Engineer: The target is a membrane lipoprotein lipid attachment site-containing protein from Sphingomonadaceae.

Target sequence: MRIILIFVAMLALSGCSGQETVSIPLDRSGGFRDGYLVQVNRGGTVKWNGQKLDDAEFKTYVRQYAALPEGAGRLWVEFEPQAPSDRALFVRKQIVESGLCQQQRCVEGEWGAKRPVVN

Starting binder: PPPPDMEPPSEDEMLRRYRRAMRIYRRRRRRLRRRAARGSAGSAAALARAEARLERMRQWIRRQFGDPLRRLRAQ

Here is the predicted structure of the unmutated complex.
Amino acid sequence: MRIILIFVAMLALSGCSGQETVSIPLDRSGGFRDGYLVQVNRGGTVKWNGQKLDDAEFKTYVRQYAALPEGAGRLWVEFEPQAPSDRALFVRKQIVESGLCQQQRCVEGEWGAKRPVVN
Amino acid sequence: PPPPDMEPPSEDEMLRRYRRAMRIYRRRRRRLRRRAARGSAGSAAALARAEARLERMRQWIRRQFGDPLRRLRAQ
């Protein structure tokens, strides 16, 4: 009896990654903050300069901030460790979709980092 | 609650922000120079990383304030 060995090579098509990834540039300078601060805590609550906003309010505030001219300052976002990933995605998408990142006015900071404020 | 009152900064406000950011940068650069002169900056690689961070801060200040101010004044 001859034993036939059949090698099944499963080639995964994983090289195509043309999907958009929502990301906001991290600040690595340890420098200043020059604009408003968005914070997302581990409960998924969004705060704008310390004020809790619901999702509709957040969308409105981001659009209004994006409408300010260049030189008005960046929008900083910080995520608490363990912040829900769906909440982080929502917040990042709203900031990117507002056009702030195309204006080079979006920036992600480390949660709770102390920065001199230049406003 | 209504959104906060969001007004564009004046040219004078943008200049004040630029000057404040540059003071922060120069202070940090001065501190790094003093640490390097005392031999307390760590390794040569650590010093190079600290200098690269300072240069990134300077470039950010130019992008966020310097270039917009220059464009505004050219109008």

Analyst: Every structure and change in binding here is a computational prediction, not a measurement.

Engineer: The first mutant changes binder Arg17 to Glu and Phe65 to Met. Arg17, in helix 1, hydrogen-bonds to the target's Ala72 backbone and touches Asn119. Phe65, in helix 2, rests against target Phe32, Asp34 and Val118. Does the pair weaken binding?

Analyst: Yes, predicted binding is far weaker, with no reliable pose. Glutamate cannot donate arginine's hydrogen bond and methionine lacks the aromatic ring, so either could be responsible.

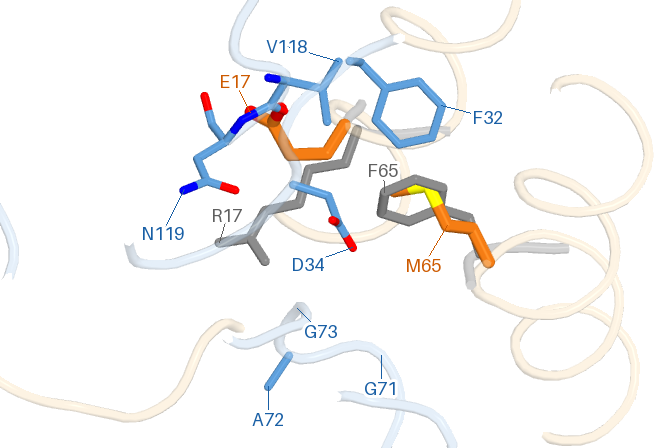
Arg17 to Glu and Phe65 to Met, overlaid on the reference pose near target Phe32, Ala72 and Val118, with old side chains gray, new ones orange and the target blue. These views use one predicted model apiece and draw its polar contacts as dashes; the text goes by what most predictions agree on, which may be fewer bonds.

Engineer: Binder Arg28, in helix 1, hydrogen-bonds to the target's Gly30 backbone, and Arg71, in helix 2, forms a salt bridge with target Glu70. Is binding better with Arg28 to Phe and Arg71 to His?

Analyst: No, it is predicted to be much worse. Neither new residue keeps a stable contact, and binder Gln64 loses target Arg74 and Gln104. Binder Trp60 gains contacts with target Phe32 and Asp34, but these apparently cannot offset the lost polar links.

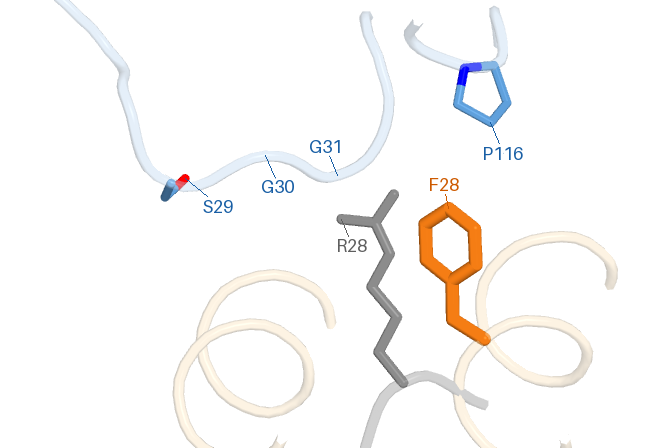
Arg28 to Phe beside target Ser29, Gly30 and Gly31.

Engineer: Binder Arg63, in helix 2, only grazes target Gln104. Gain, loss or no change from Arg63 to Leu?

Analyst: A predicted gain, and this mutant becomes the reference. Leu63 settles against Gln104. A compact, helix-friendly side chain may fit there more readily than a long, flexible, charged one.

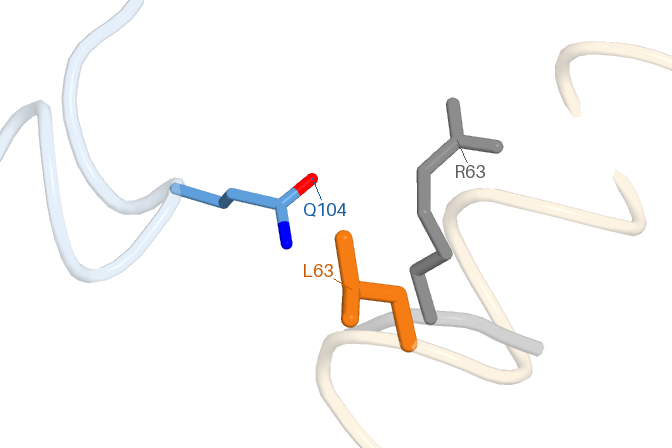
Arg63 to Leu beside target Gln104.

Engineer: Next are binder Arg16 to Asn and Arg56 to Tyr. Arg16, in helix 1, has no lasting target contact. Arg56, in helix 2, lies against target Arg28 and hydrogen-bonds to its backbone. Tighter or looser than the reference?

Analyst: Far looser in the prediction, with no dependable placement. Losing that hydrogen bond could matter, as could asparagine's poor helix propensity, but the effects cannot be separated.

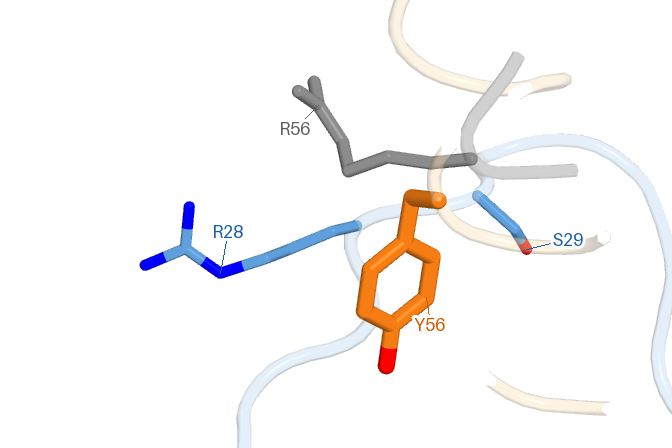
Arg56 to Tyr, overlaid on the reference pose near target Arg28 and Ser29.

Engineer: Does binder Arg56 to Ile, alone at that contact with target Arg28, make a weaker binder?

Analyst: Yes, much weaker by prediction, and the pose is uncertain. Isoleucine's side chain cannot hydrogen-bond, and with these neighbors perhaps nothing makes up for that.

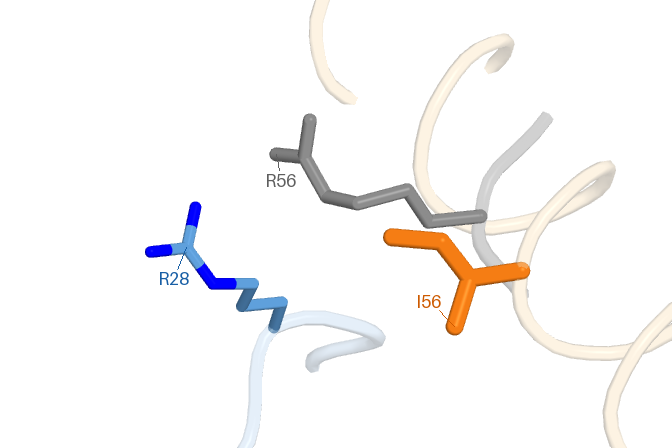
Arg56 to Ile, overlaid on the reference pose near target Arg28.

Engineer: Binder Arg17 touches target Ala72 and Asn119, while binder Arg28 touches target Gly30 and Gly31. Do Arg17 to Gln and Arg28 to Gly improve binding?

Analyst: No, the modelled binding is worse. Gln17 lies against target Val118 and Asn119, but the Ala72 hydrogen bond is gone, and Gly28 holds no contact. Glycine may also loosen helix 1, though neither replacement is tested alone.

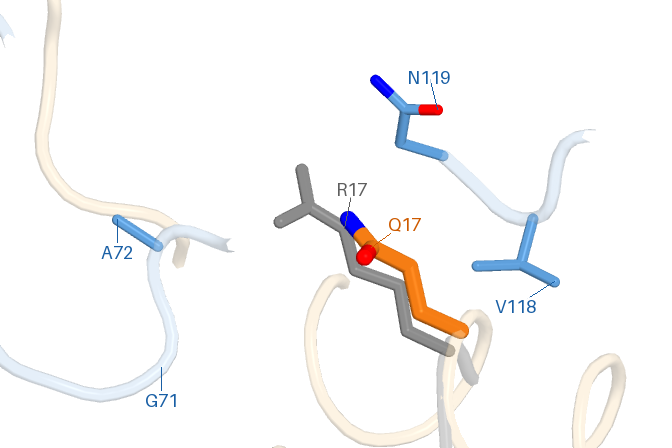
Arg17 to Gln among target Gly71, Ala72, Val118 and Asn119.

Engineer: Binder Arg53, in helix 2, brushes target Arg28 and Ser29. Gain, loss or no change from Arg53 to Glu?

Analyst: A predicted loss. Glu53 stays just as marginal and forms no salt bridge with target Arg28. Elsewhere, binder Met6 loses target Leu68 and binder Arg28 loses target Gly31. The local contacts offer little explanation.

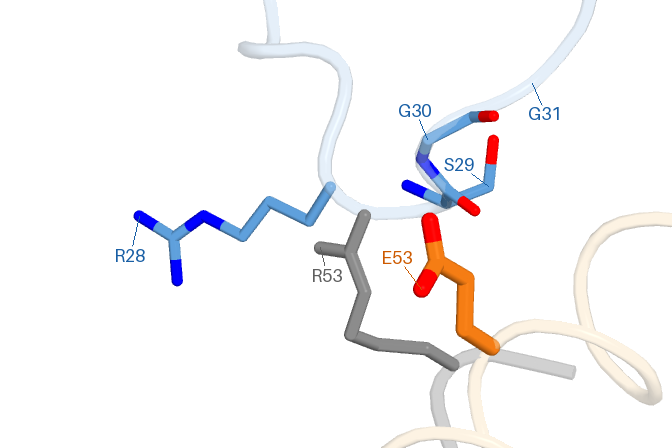
Arg53 to Glu near target Arg28, Ser29 and Gly30.

Engineer: Binder Asp67, in helix 2, has no consistent contact with the target. Is Asp67 to Arg tighter or looser?

Analyst: Much looser, as computed, with no trustworthy pose. Contacts do not account for this. Another positive charge in an arginine-rich binder might disturb its own structure.

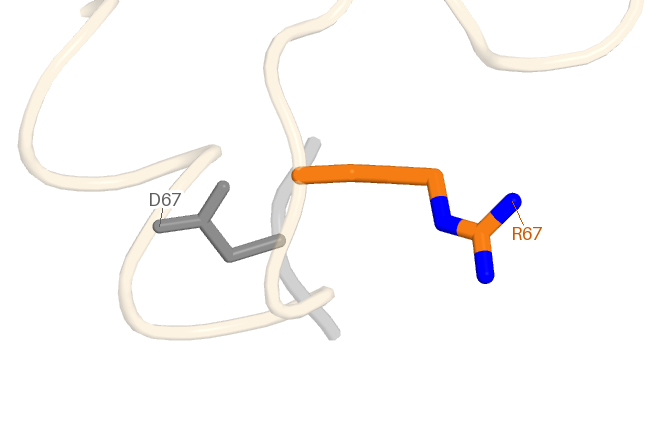
Asp67 to Arg, overlaid on the reference pose, with no target residue close enough to draw.

Engineer: Back at binder Arg17, with its Ala72 hydrogen bond and Asn119 contact, does Arg17 to Trp weaken binding?

Analyst: Yes, the predicted loss is large, and no convincing pose emerges. The rigid, bulky ring may be too much for the space beside these target loops.

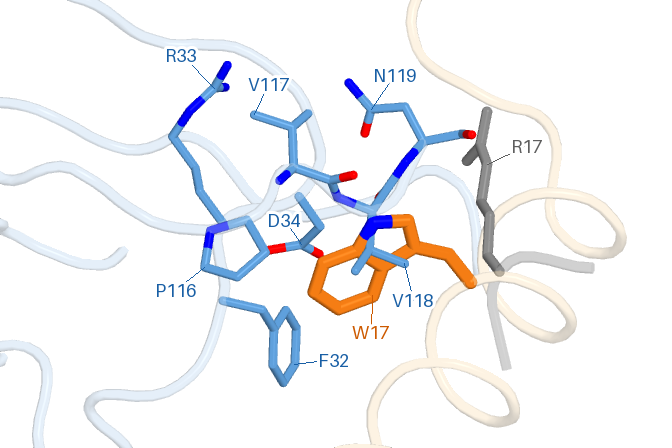
Arg17 to Trp, overlaid on the reference pose near target Phe32, Asp34, Val118 and Asn119.

Engineer: Binder Met14, in helix 1, lightly touches target Glu70 and Gly71. Is binding better with Met14 to Glu?

Analyst: No, it is expected to be far worse, and the placement is unreliable. A negative charge near Glu70 may be repelled, or methionine may help hold the binder's helices together.

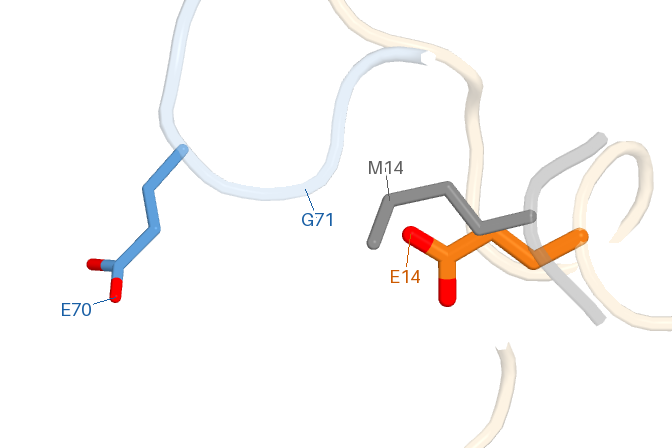
Met14 to Glu near target Glu70 and Gly71.

Engineer: Binder Met6, in the N-terminal loop, rests on target Trp48, Tyr61, Gln64, Tyr65 and Leu68. Binder Arg17 still meets Ala72 and Asn119. Gain, loss or no change from Met6 to Leu with Arg17 to Asn?

Analyst: A computed gain, so both join Leu63 in the reference. Leu6 keeps target Gln64, Tyr65 and Leu68. Asn17 touches target Val118 and Asn119, and binder Ala21 now reaches Val118. A smaller residue at 17 may let helix 1 sit closer, while leucine preserves the hydrophobic contact. Neither earns sole credit, but the Ala72 hydrogen bond is evidently dispensable here.

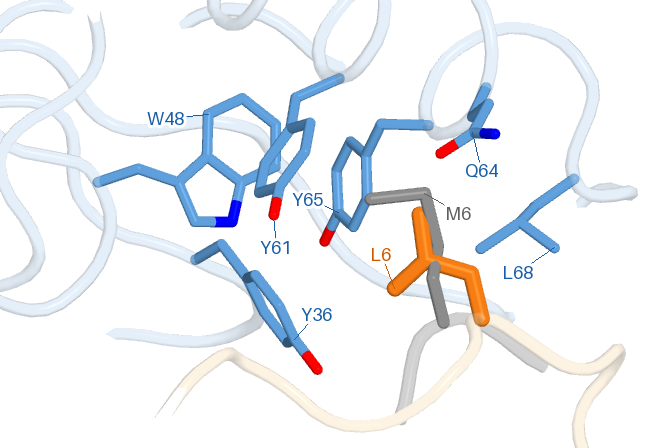
Met6 to Leu among target Trp48, Tyr61, Gln64, Tyr65 and Leu68.

Engineer: In the same loop, binder Pro2 now has no regular contact, and Glu7 skims target Leu68. Tighter or looser with Pro2 to Leu and Glu7 to Met?

Analyst: Far looser in the model, which finds no credible pose. Such sparse contacts do not explain it, though losing proline's stiffness or glutamate's charge could reshape the loop.

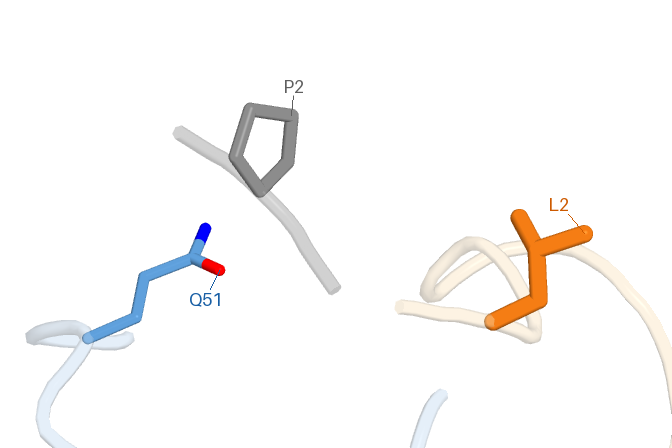
Pro2 to Leu, overlaid on the reference pose near target Gln51.

Engineer: In helix 2, binder Arg53 now leans on target Ser29, and Pro68 on target Glu70 and Gly71. Do Arg53 to Trp and Pro68 to Asn weaken binding?

Analyst: Yes, greatly, according to the prediction, and the pose is in doubt. Tryptophan might crowd the Ser29 loop, or asparagine might lose proline's close fit against Gly71.

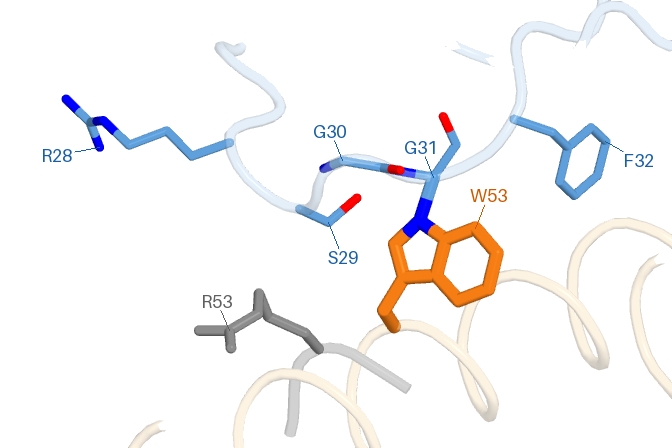
Arg53 to Trp near target Arg28, Ser29 and Phe32.

Engineer: Binder Arg56 still hydrogen-bonds to the backbone of target Arg28, and neighboring Met57 lies against target Gly31 and Phe32. Is binding better with Arg56 to Ile and Met57 to Glu?

Analyst: Yes, predicted binding improves, and both enter the reference. Ile56 rests on target Arg28 and Ser29. Glu57 keeps the Phe32 contact and hydrogen-bonds to its backbone. Binder Ile24 also reaches Phe32, and binder Arg28 shifts its hydrogen bond from target Gly30 to Ser29.

Ile56 alone fared badly, so Glu57 may supply an alternative anchor on this loop. That earlier mutant also lacked Leu6 and Asn17, however, so the comparison does not isolate Glu57.

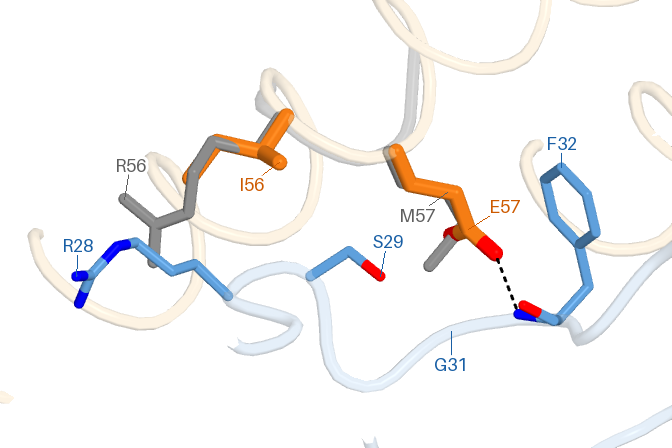
Arg56 to Ile and Met57 to Glu beside target Arg28, Ser29, Gly31 and Phe32.

Engineer: Binder Glu57 now holds the Phe32 backbone. Binder Gln64, also in helix 2, touches target Arg74 and hydrogen-bonds to the Gln104 backbone. Gain, loss or no change from Glu57 to Trp and Gln64 to Leu?

Analyst: A large predicted loss, without a settled pose. Both replacements remove side chains that hydrogen-bond to target backbone, which added hydrophobic surface probably cannot replace. Their separate costs are unknown.

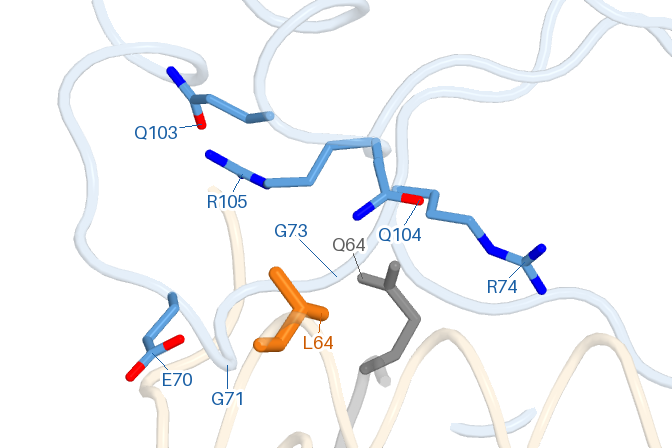
Gln64 to Leu, overlaid on the reference pose near target Arg74, Gln104 and Arg105.

Engineer: Binder Pro8, in the N-terminal loop, contacts target Leu68 and Pro69, and binder Arg28 hydrogen-bonds to the Ser29 backbone. Tighter or looser with Pro8 to Ala and Arg28 to His?

Analyst: Neither; predicted affinity is about the same, so the reference stays. Ala8 keeps Pro69, His28 touches target Gly31, and binder Pro2 gains a backbone hydrogen bond to target Tyr61. The new contacts may balance those lost.

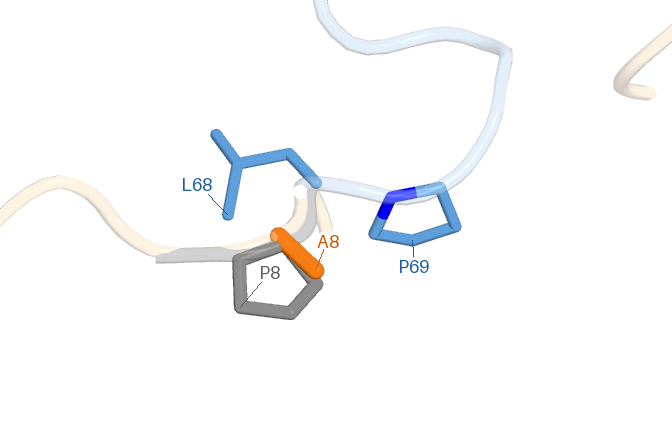
Pro8 to Ala beside target Leu68 and Pro69.

Engineer: Which design comes out best overall?

Analyst: The one carrying Met6 to Leu, Arg17 to Asn, Arg56 to Ile, Met57 to Glu and Arg63 to Leu. It is predicted to bind far better than the start, with a confidently modelled interface.

Final binder: PPPPDLEPPSEDEMLRNYRRAMRIYRRRRRRLRRRAARGSAGSAAALARAEARLEIERQWIRLQFGDPLRRLRAQ

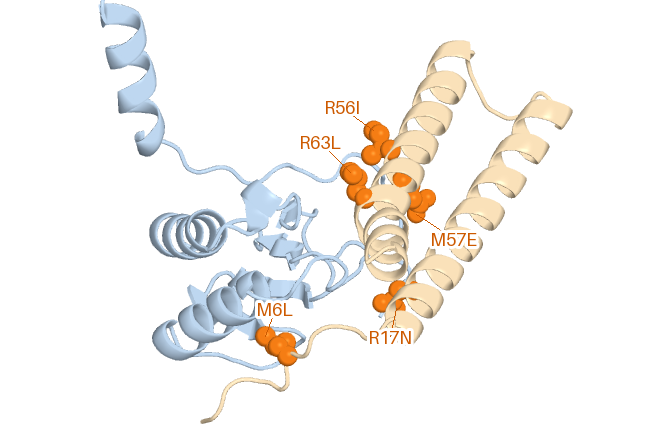
The whole final complex, with the target pale blue, the binder pale orange and side chains that differ from the start as orange spheres.

Engineer: What does this target want from a binder?

Analyst: The predictions favor hydrophobic packing around target Phe32 and Val118, supplied by binder Ala21, Ile24, Ile61 and Phe65. Around that, side chains hydrogen-bond to exposed loop backbone: binder Arg20 to Val117, Arg28 to Ser29, Glu57 to Phe32 and Gln64 to Gln104. Binder Trp60 covers target Arg74, and Arg71 pairs with target Glu70. The binder's N-terminal prolines and Leu6 lie along the target stretch from Tyr61 to Ala72. Several of these contacts are never varied, so their individual worth is unknown.

The favored designs have a small polar residue at binder position 17, alongside Leu6, and isoleucine at 56 only in company with Glu57. Leucine helps at 63, although its Gln104 contact does not persist in the final model. Histidine is tolerated at 28 together with Ala8.

The predictions argue against tryptophan at 17, glutamate at 14 or 53, arginine at 67, and giving up the polar side chains at 57 and 64 together. Even positions with little target contact call for care.